# A nanobody against a Bacillus FtsK gamma domain-containing protein

A tryptophan, set in an acidic loop beside a helical face, marked the modelled binding site on this FtsK gamma domain-containing protein from Bacillus. All structures and outcomes here are predictions, with no measured affinities behind them.

Target: MKKSLTYEEVRDWVMSNPFGDRTMSPIAIKYRYMISYMDAAKFLERLEQDGIVSQWDEVVGSPRTILKTSQSSGNV

Starting nanobody: QVQLVESGGGLVQAGGSLRLSCAASGFTDNILRMRWYRQAPGKEREWVAAISRFLGRTYYADSVKGRFTISRDNAKNTVYLQMNSLKPEDTAVYYCNVEDLENDYGPDDYWGQGTQVTVSA

Here is the predicted structure of the unmutated complex.
């Protein structure tokens, strides 16, 4: 049986700051895990609730800011 | 056919209340966020409130916090804006906005026609 994608897996990946610029979007999650846009958006609502990403701004489709990371700062 | 219909606007005295409704039709399970905006004469349209699809988190502009409450009825695809302690400065056309996943490339948004709210001193 295929392993189901868990919130904890997505959270850990997001907290790794995978693009180096502290941005995250539903599109990025969708392509990382090959899931639907709606499922990726659902993960982002949980990440926001947990304080890991910023709330939406007013621009449709704009990325969120990663507020908590698992790595030390210093990469530039 | 996607449609957004606002209702509930009108004339009210300062300190009064109104409840706006926005009925969304033609949208399926692809709604991501529902929002209220307003535009006063001679001013730029401004965001007022939002409610998220999955967790129902609510968000407010500072100018309306504590006075306005956004809510929704998922069964009816309807969002509400309860406006209390209204001020003349709240006078505007109020617009409903729905952010919806139109295709796999990302969301787009849709606007209603607006409903006039006039708050007299």
């Amino acid at each position: 049986m295929k392993k189901s994608l868990t919130y904890e897996e997505v959270r850990d990946w997001v907290m790794s700051n995978p693009f180096g610029d502290r941005t995250m979007s539903p599109i990025a999650i969708k392509y990382r895990y090959m899931i639907s846009y709606m499922d990726a958006a659902k993960f982002l609502e949980r990440l926001e609730q947990d304080g890991i990403v910023s709330q939406w701004d007013e621009v449709v489709g704009s990325p969120r800011t990663i507020l908590k990371t698992s790595q030390s700062s210093g990469n530039v | 056919q996607v449609q957004l219909v606002e209702s509930g606007g009108g004339l009210v005295q300062a300190g009064g209340s109104l409840r706006l409704s926005c009925a969304a039709s033609g949208f399926t399970d692809n709604i991501l966020r529902m929002r209220w905006y307003r535009q006063a004469p001679g001013k730029e349209r401004e965001w007022v409130a939002a409610i998220s699809r999955f967790l129902g988190r609510t968000y407010y502009a500072d100018s309306v916090k504590g006075r306005f409450t956004i809510s929704r009825d998922n069964a009816k695809n309807t969002v509400y804006l309860q406006m209390n302690s209204l001020k003349p400065e709240d006078t505007a056309v109020y617009y409903c906005n729905v952010e919806d996943l139109e295709n796999d490339y990302g969301p787009d948004d849709y606007w209603g026609q607006g409903t006039q709210v006039t708050v007299s001193a």

Numbering runs sequentially along each chain, and all mutations were in the binder. Initially, CDR2 lay along the target helix bearing E45 and E48, while CDR1 and CDR3 covered target Y37 and M38 and reached the W56 loop. Each trial was compared with the baseline, the best design so far.

## Trial 1: F54L, R57T, E99V

In CDR2, F54 touched target M38, A41, K42 and E45, and R57 paired with target E48. In CDR3, E99 touched target V60. The mutations brought a large predicted gain and became the baseline.

L54 retained target M38, A41 and K42, T57 hydrogen-bonded to target E45 and Q49, and V99 had no steady partner. Binder R33 gained a salt bridge to target E58, though near the like-charged target R64. Smaller CDR2 side chains may have fitted the helix better, but no mutation was isolated.

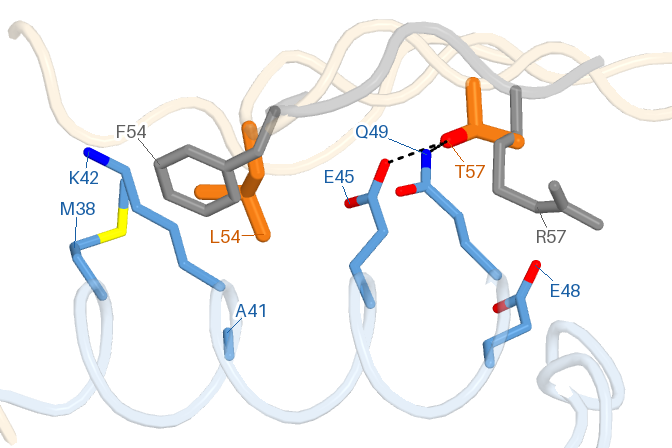
F54L and R57T near target M38, E45 and Q49, with old side chains gray, new ones orange and target residues blue. Only one of the repeated predictions is pictured each time, with dashes for its possible hydrogen bonds; the text goes by what most predictions agree on, which may be fewer bonds.

## Trial 2: L32V, R33E, Y59M

In CDR1, L32 touched target M38, and R33 target W56 and E58. In CDR2, Y59 met target E48 and Q55. This set was predicted to be severely damaging. No reliable pose emerged, though E33 would plausibly repel target E58.

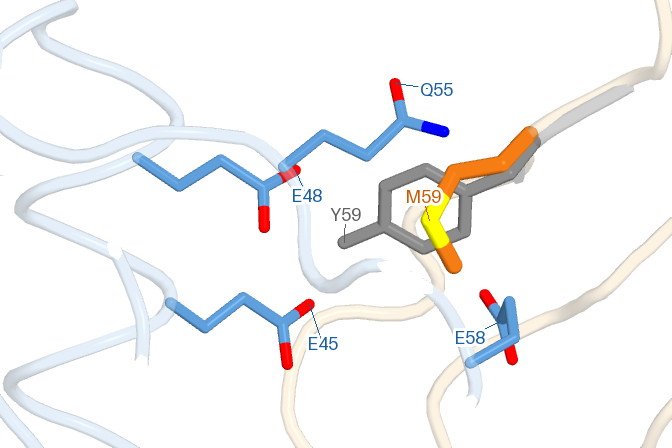
Y59M overlaid on the earlier pose, near target E48 and Q55.

## Trial 3: L32M, R33L

L32 rested on target M38, and R33 paired with target E58. The variant was far less likely to bind, by the model, and could not be placed confidently. Leucine's inability to form the salt bridge was a possible cause.

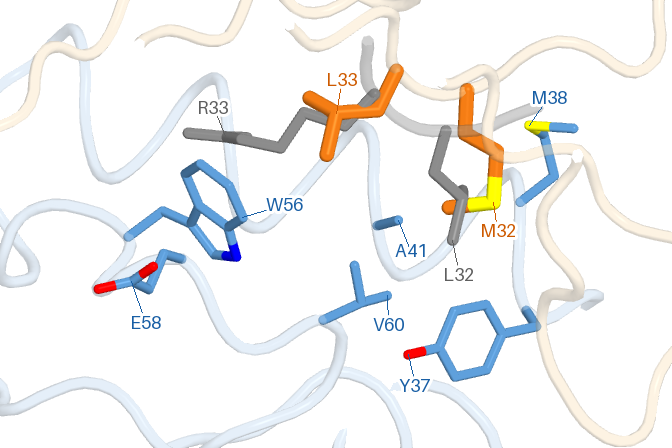
L32M and R33L near target Y37, M38, W56 and E58.

## Trial 4: R35H, P107I

R35 in CDR1 held target E58 by a salt bridge and a bond to its backbone, while P107 in CDR3 touched target Y37 and V60. The modelled interface deteriorated. In a shifted pose, H35 kept only a hydrogen bond to E58 and I107 had no lasting contact, so either mutation could have contributed.

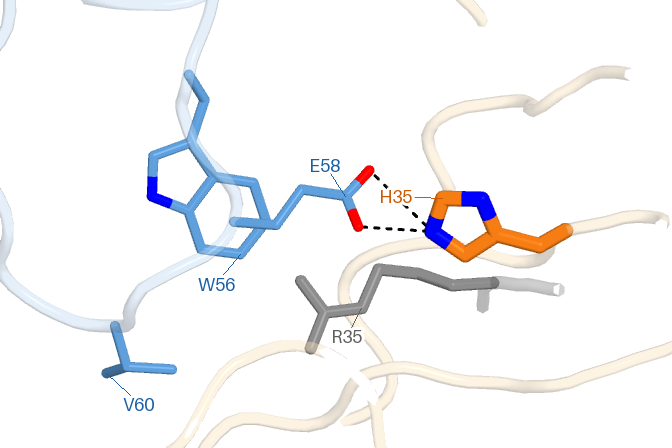
R35H near target W56, E58 and V60.

## Trial 5: R33Y, L54V, L55G

R33 engaged the target's W56 loop, L54 its M38, A41 and K42, and L55 its E45 and R46. A large predicted loss followed, without a dependable pose. Removing a charge while trimming two leucines probably weakened the hold on both loop and helix.

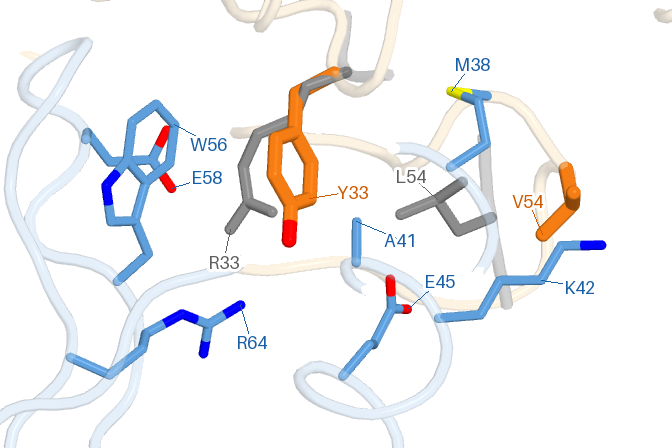
L54V and R33Y overlaid on the earlier pose, near target M38, K42, W56 and E58.

## Trial 6: L32M, R53F

L32 touched only target M38, and R53 in CDR2 had no steady partner. The pair was predicted to improve binding and was carried forward. M32 reached both Y37 and M38 on the target, while F53 made no consistent contact. The longer, flexible methionine may have suited this hydrophobic patch, although F53 could have helped indirectly.

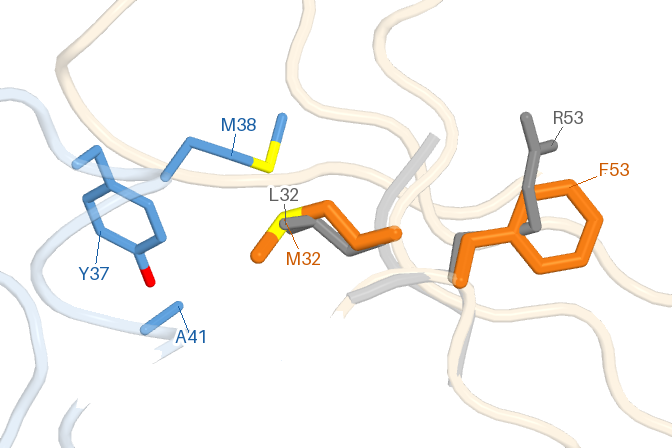
L32M and R53F with target Y37, M38 and A41.

## Trial 7: N30V, M32V, Y105M

N30 in CDR1 touched target M38, M32 covered target Y37 and M38, and Y105 in CDR3 grazed target I27, Y31 and Y37. The modelled interface deteriorated sharply. V30 still met M38, but V32 and M105 lacked stable contacts, and binder L54 left M38. Valine was perhaps too short at position 32.

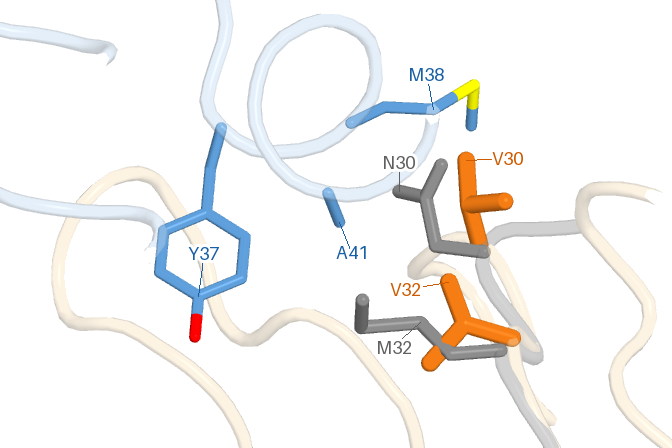
M32V and N30V near target Y37 and M38.

## Trial 8: M32A, L54E, P107F

Together, M32, L54 and P107 covered target Y37, M38, A41 and K42. Their replacement was predicted to impair binding greatly, and the pose was uncertain. Shortening one hydrophobic side chain, charging another and enlarging the third may have disrupted the packing.

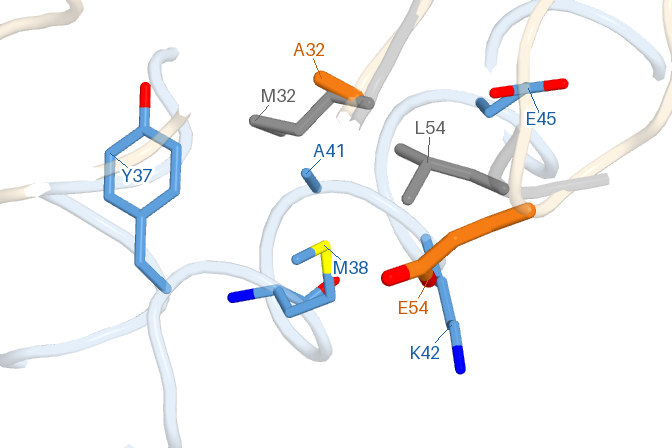
L54E and M32A overlaid on the earlier pose, near target Y37, M38 and K42.

## Trial 9: M32L, L54F, T57R

M32 and L54 flanked target M38, and T57 bonded to target E45 and Q49. Restoring the starting residues caused a large predicted loss. L32 lost target Y37, F54 moved to target K42, E45 and R46, and R57 traded the hydrogen bonds for packing and a salt bridge to target E48. That bridge apparently could not compensate.

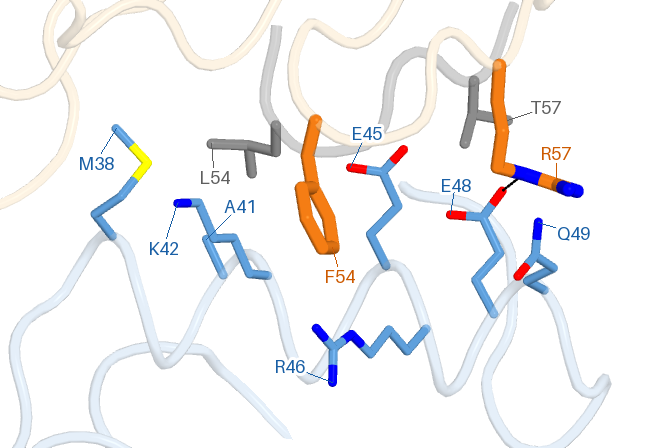
L54F and T57R near target K42, E45, E48 and Q49.

## Trial 10: R33I, D104I

R33 paired with target E58. D104 in CDR3 paired with target K30, touched target S36 and bonded to the target's Y37 backbone. By the model, binding became much less likely.

I33 kept only target W56, and I104 lay against target Y37 and V60. Binder R35 also lost its bridge to E58, although the binder's own Y37 gained a hydrogen bond there. Hydrophobic contact seemed a poor substitute for the charge pairs.

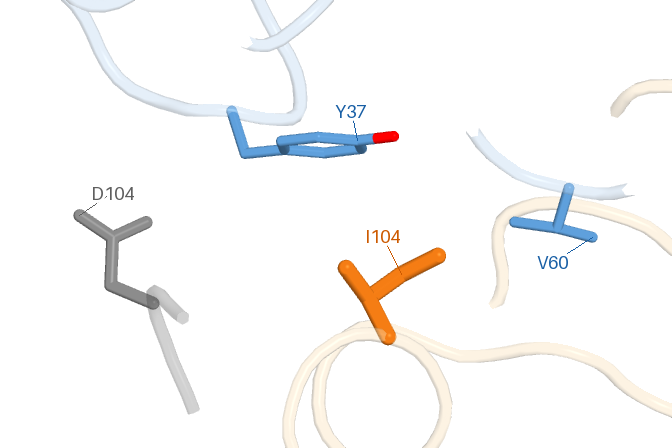
D104I near target Y37 and V60, with the old binder overlaid on the new pose.

## Trial 11: D100Y

D100 in CDR3 had no regular contact with the target. Tyrosine was predicted to be advantageous and joined the baseline. Y100 had no steady partner either, though binder D104 gained packing against target Y37. Direct contacts did not explain the gain, which may have come through the shape of CDR3.

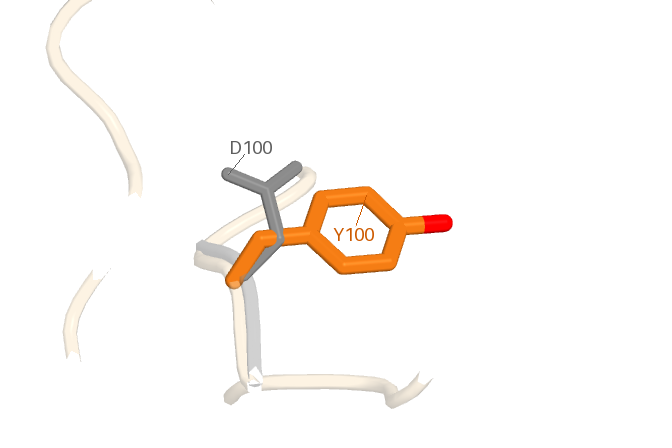
D100Y, with no target residue close enough to draw.

## Trial 12: L54V, D109F

L54 sat on target M38, A41 and K42, and D109 in CDR3 on target V60. The result was a predicted loss. F109 still met V60, whereas V54 touched target K42 and E45, suggesting that valine could not reach the helix's hydrophobic patch.

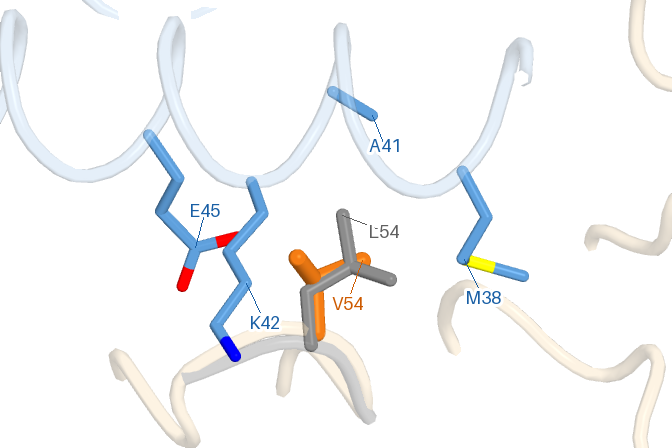
L54V near target M38, A41, K42 and E45.

## Trial 13: L54F, V99E

L54 occupied the same patch, and V99 by now touched target W56. Reverting both was predicted to be highly damaging. F54 exchanged target K42 for E45, and E99 only brushed target W56 and V60. Binder R33 and R35 both lost their bridges to target E58, perhaps because E99 competed for them, though F54 could also have contributed.

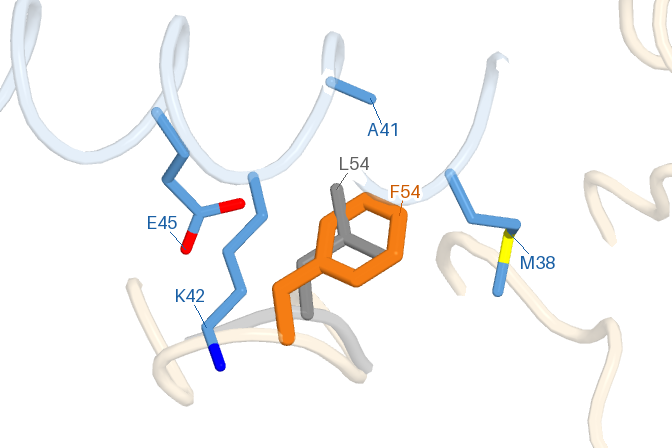
L54F near target M38, A41, K42 and E45.

## Trial 14: R33G

R33 lay against target W56 and paired with target E58. This mutation alone produced a large predicted loss. G33 scarcely reached W56, and binder R35 lost its salt bridge too, suggesting that R33 both gripped the loop and supported its neighbour.

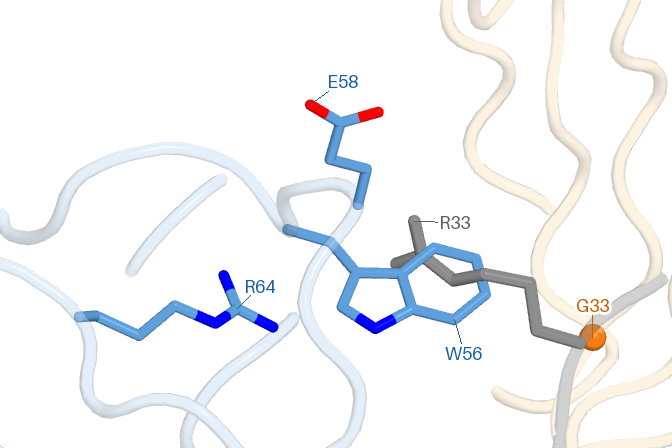
R33G near target W56, E58 and R64.

## Trial 15: S52R, L101V

S52 in CDR2 hydrogen-bonded to target E45, and L101 in CDR3 covered target Y37 and M38. The pair was predicted to impair binding severely, leaving no trustworthy pose. Arginine may have been too bulky despite its complementary charge, or valine too short.

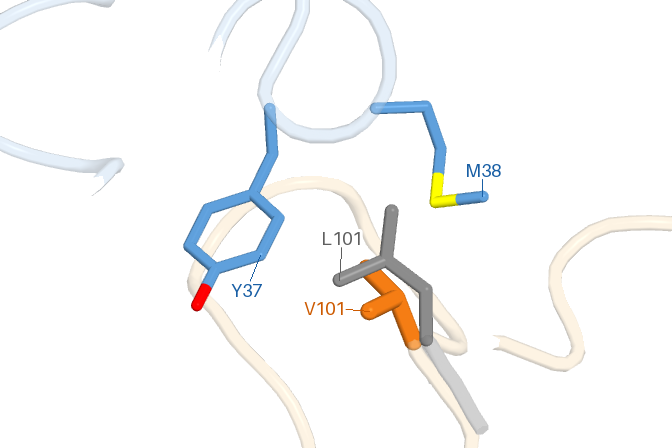
L101V near target Y37 and M38.

## Trial 16: R33A, L55G

R33 held target W56 and E58, while L55 leaned on target E45 and R46. The modelled interface deteriorated greatly. A33 kept only W56, and G55 made backbone bonds to target E45 and Q49 but lost leucine's packing. Those bonds apparently could not offset the missing side chains.

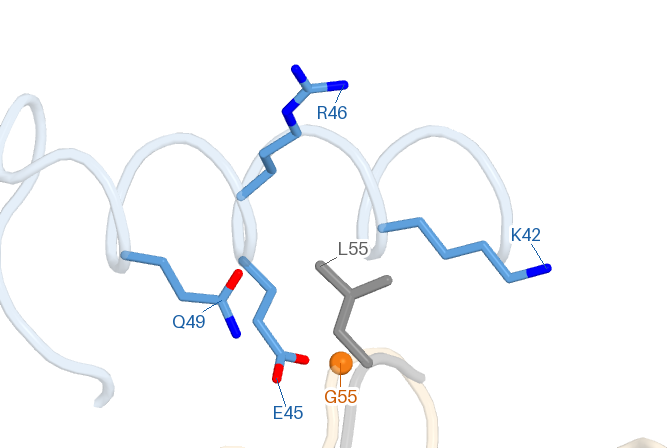
L55G near target E45, R46 and Q49.

## What the predictions favor

The best design came from trial 11 and carried L32M, R53F, F54L, R57T, E99V and D100Y. It showed a large predicted gain over the start, with a confidently modelled interface.

Final nanobody: QVQLVESGGGLVQAGGSLRLSCAASGFTDNIMRMRWYRQAPGKEREWVAAISFLLGTTYYADSVKGRFTISRDNAKNTVYLQMNSLKPEDTAVYYCNVVYLENDYGPDDYWGQGTQVTVSA

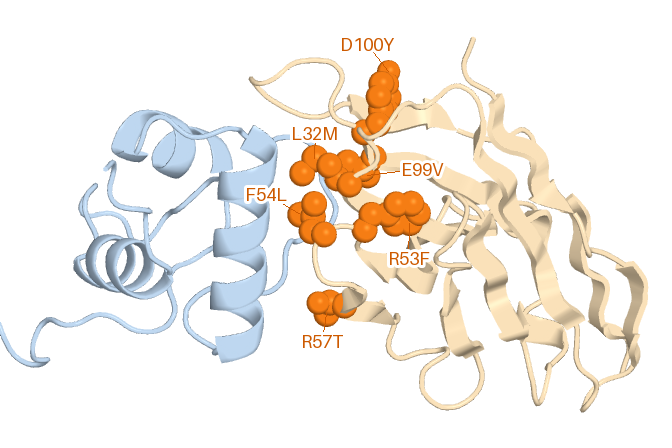
The final complex, with the target pale blue, the binder pale orange and side chains that differ from the start as orange spheres.

At the target's W56 and E58, the predictions favored binder arginines at 33 and 35, with an uncharged valine at 99. The evidence was firmest for R33, since every variant lacking it fared far worse, including a single mutant. Most other preferences were inferred from combined mutations.

Around target Y37, M38 and A41, they favored aliphatic side chains with enough reach: binder M32, L54 and L101, supported by P107. Target E45 and Q49 suited the small hydroxyl residues S52 and T57, with binder L55 packed alongside, and target K30 suited binder D104. The binder's F53 and Y100 accompanied predicted gains without steady target contacts.

By the model, the things to avoid were acids at binder positions 33 and 99, valine at 32, 54 or 101, bulky residues at 52, 54 or 57, and trading the salt bridges to target E58 and K30 for hydrophobic contact.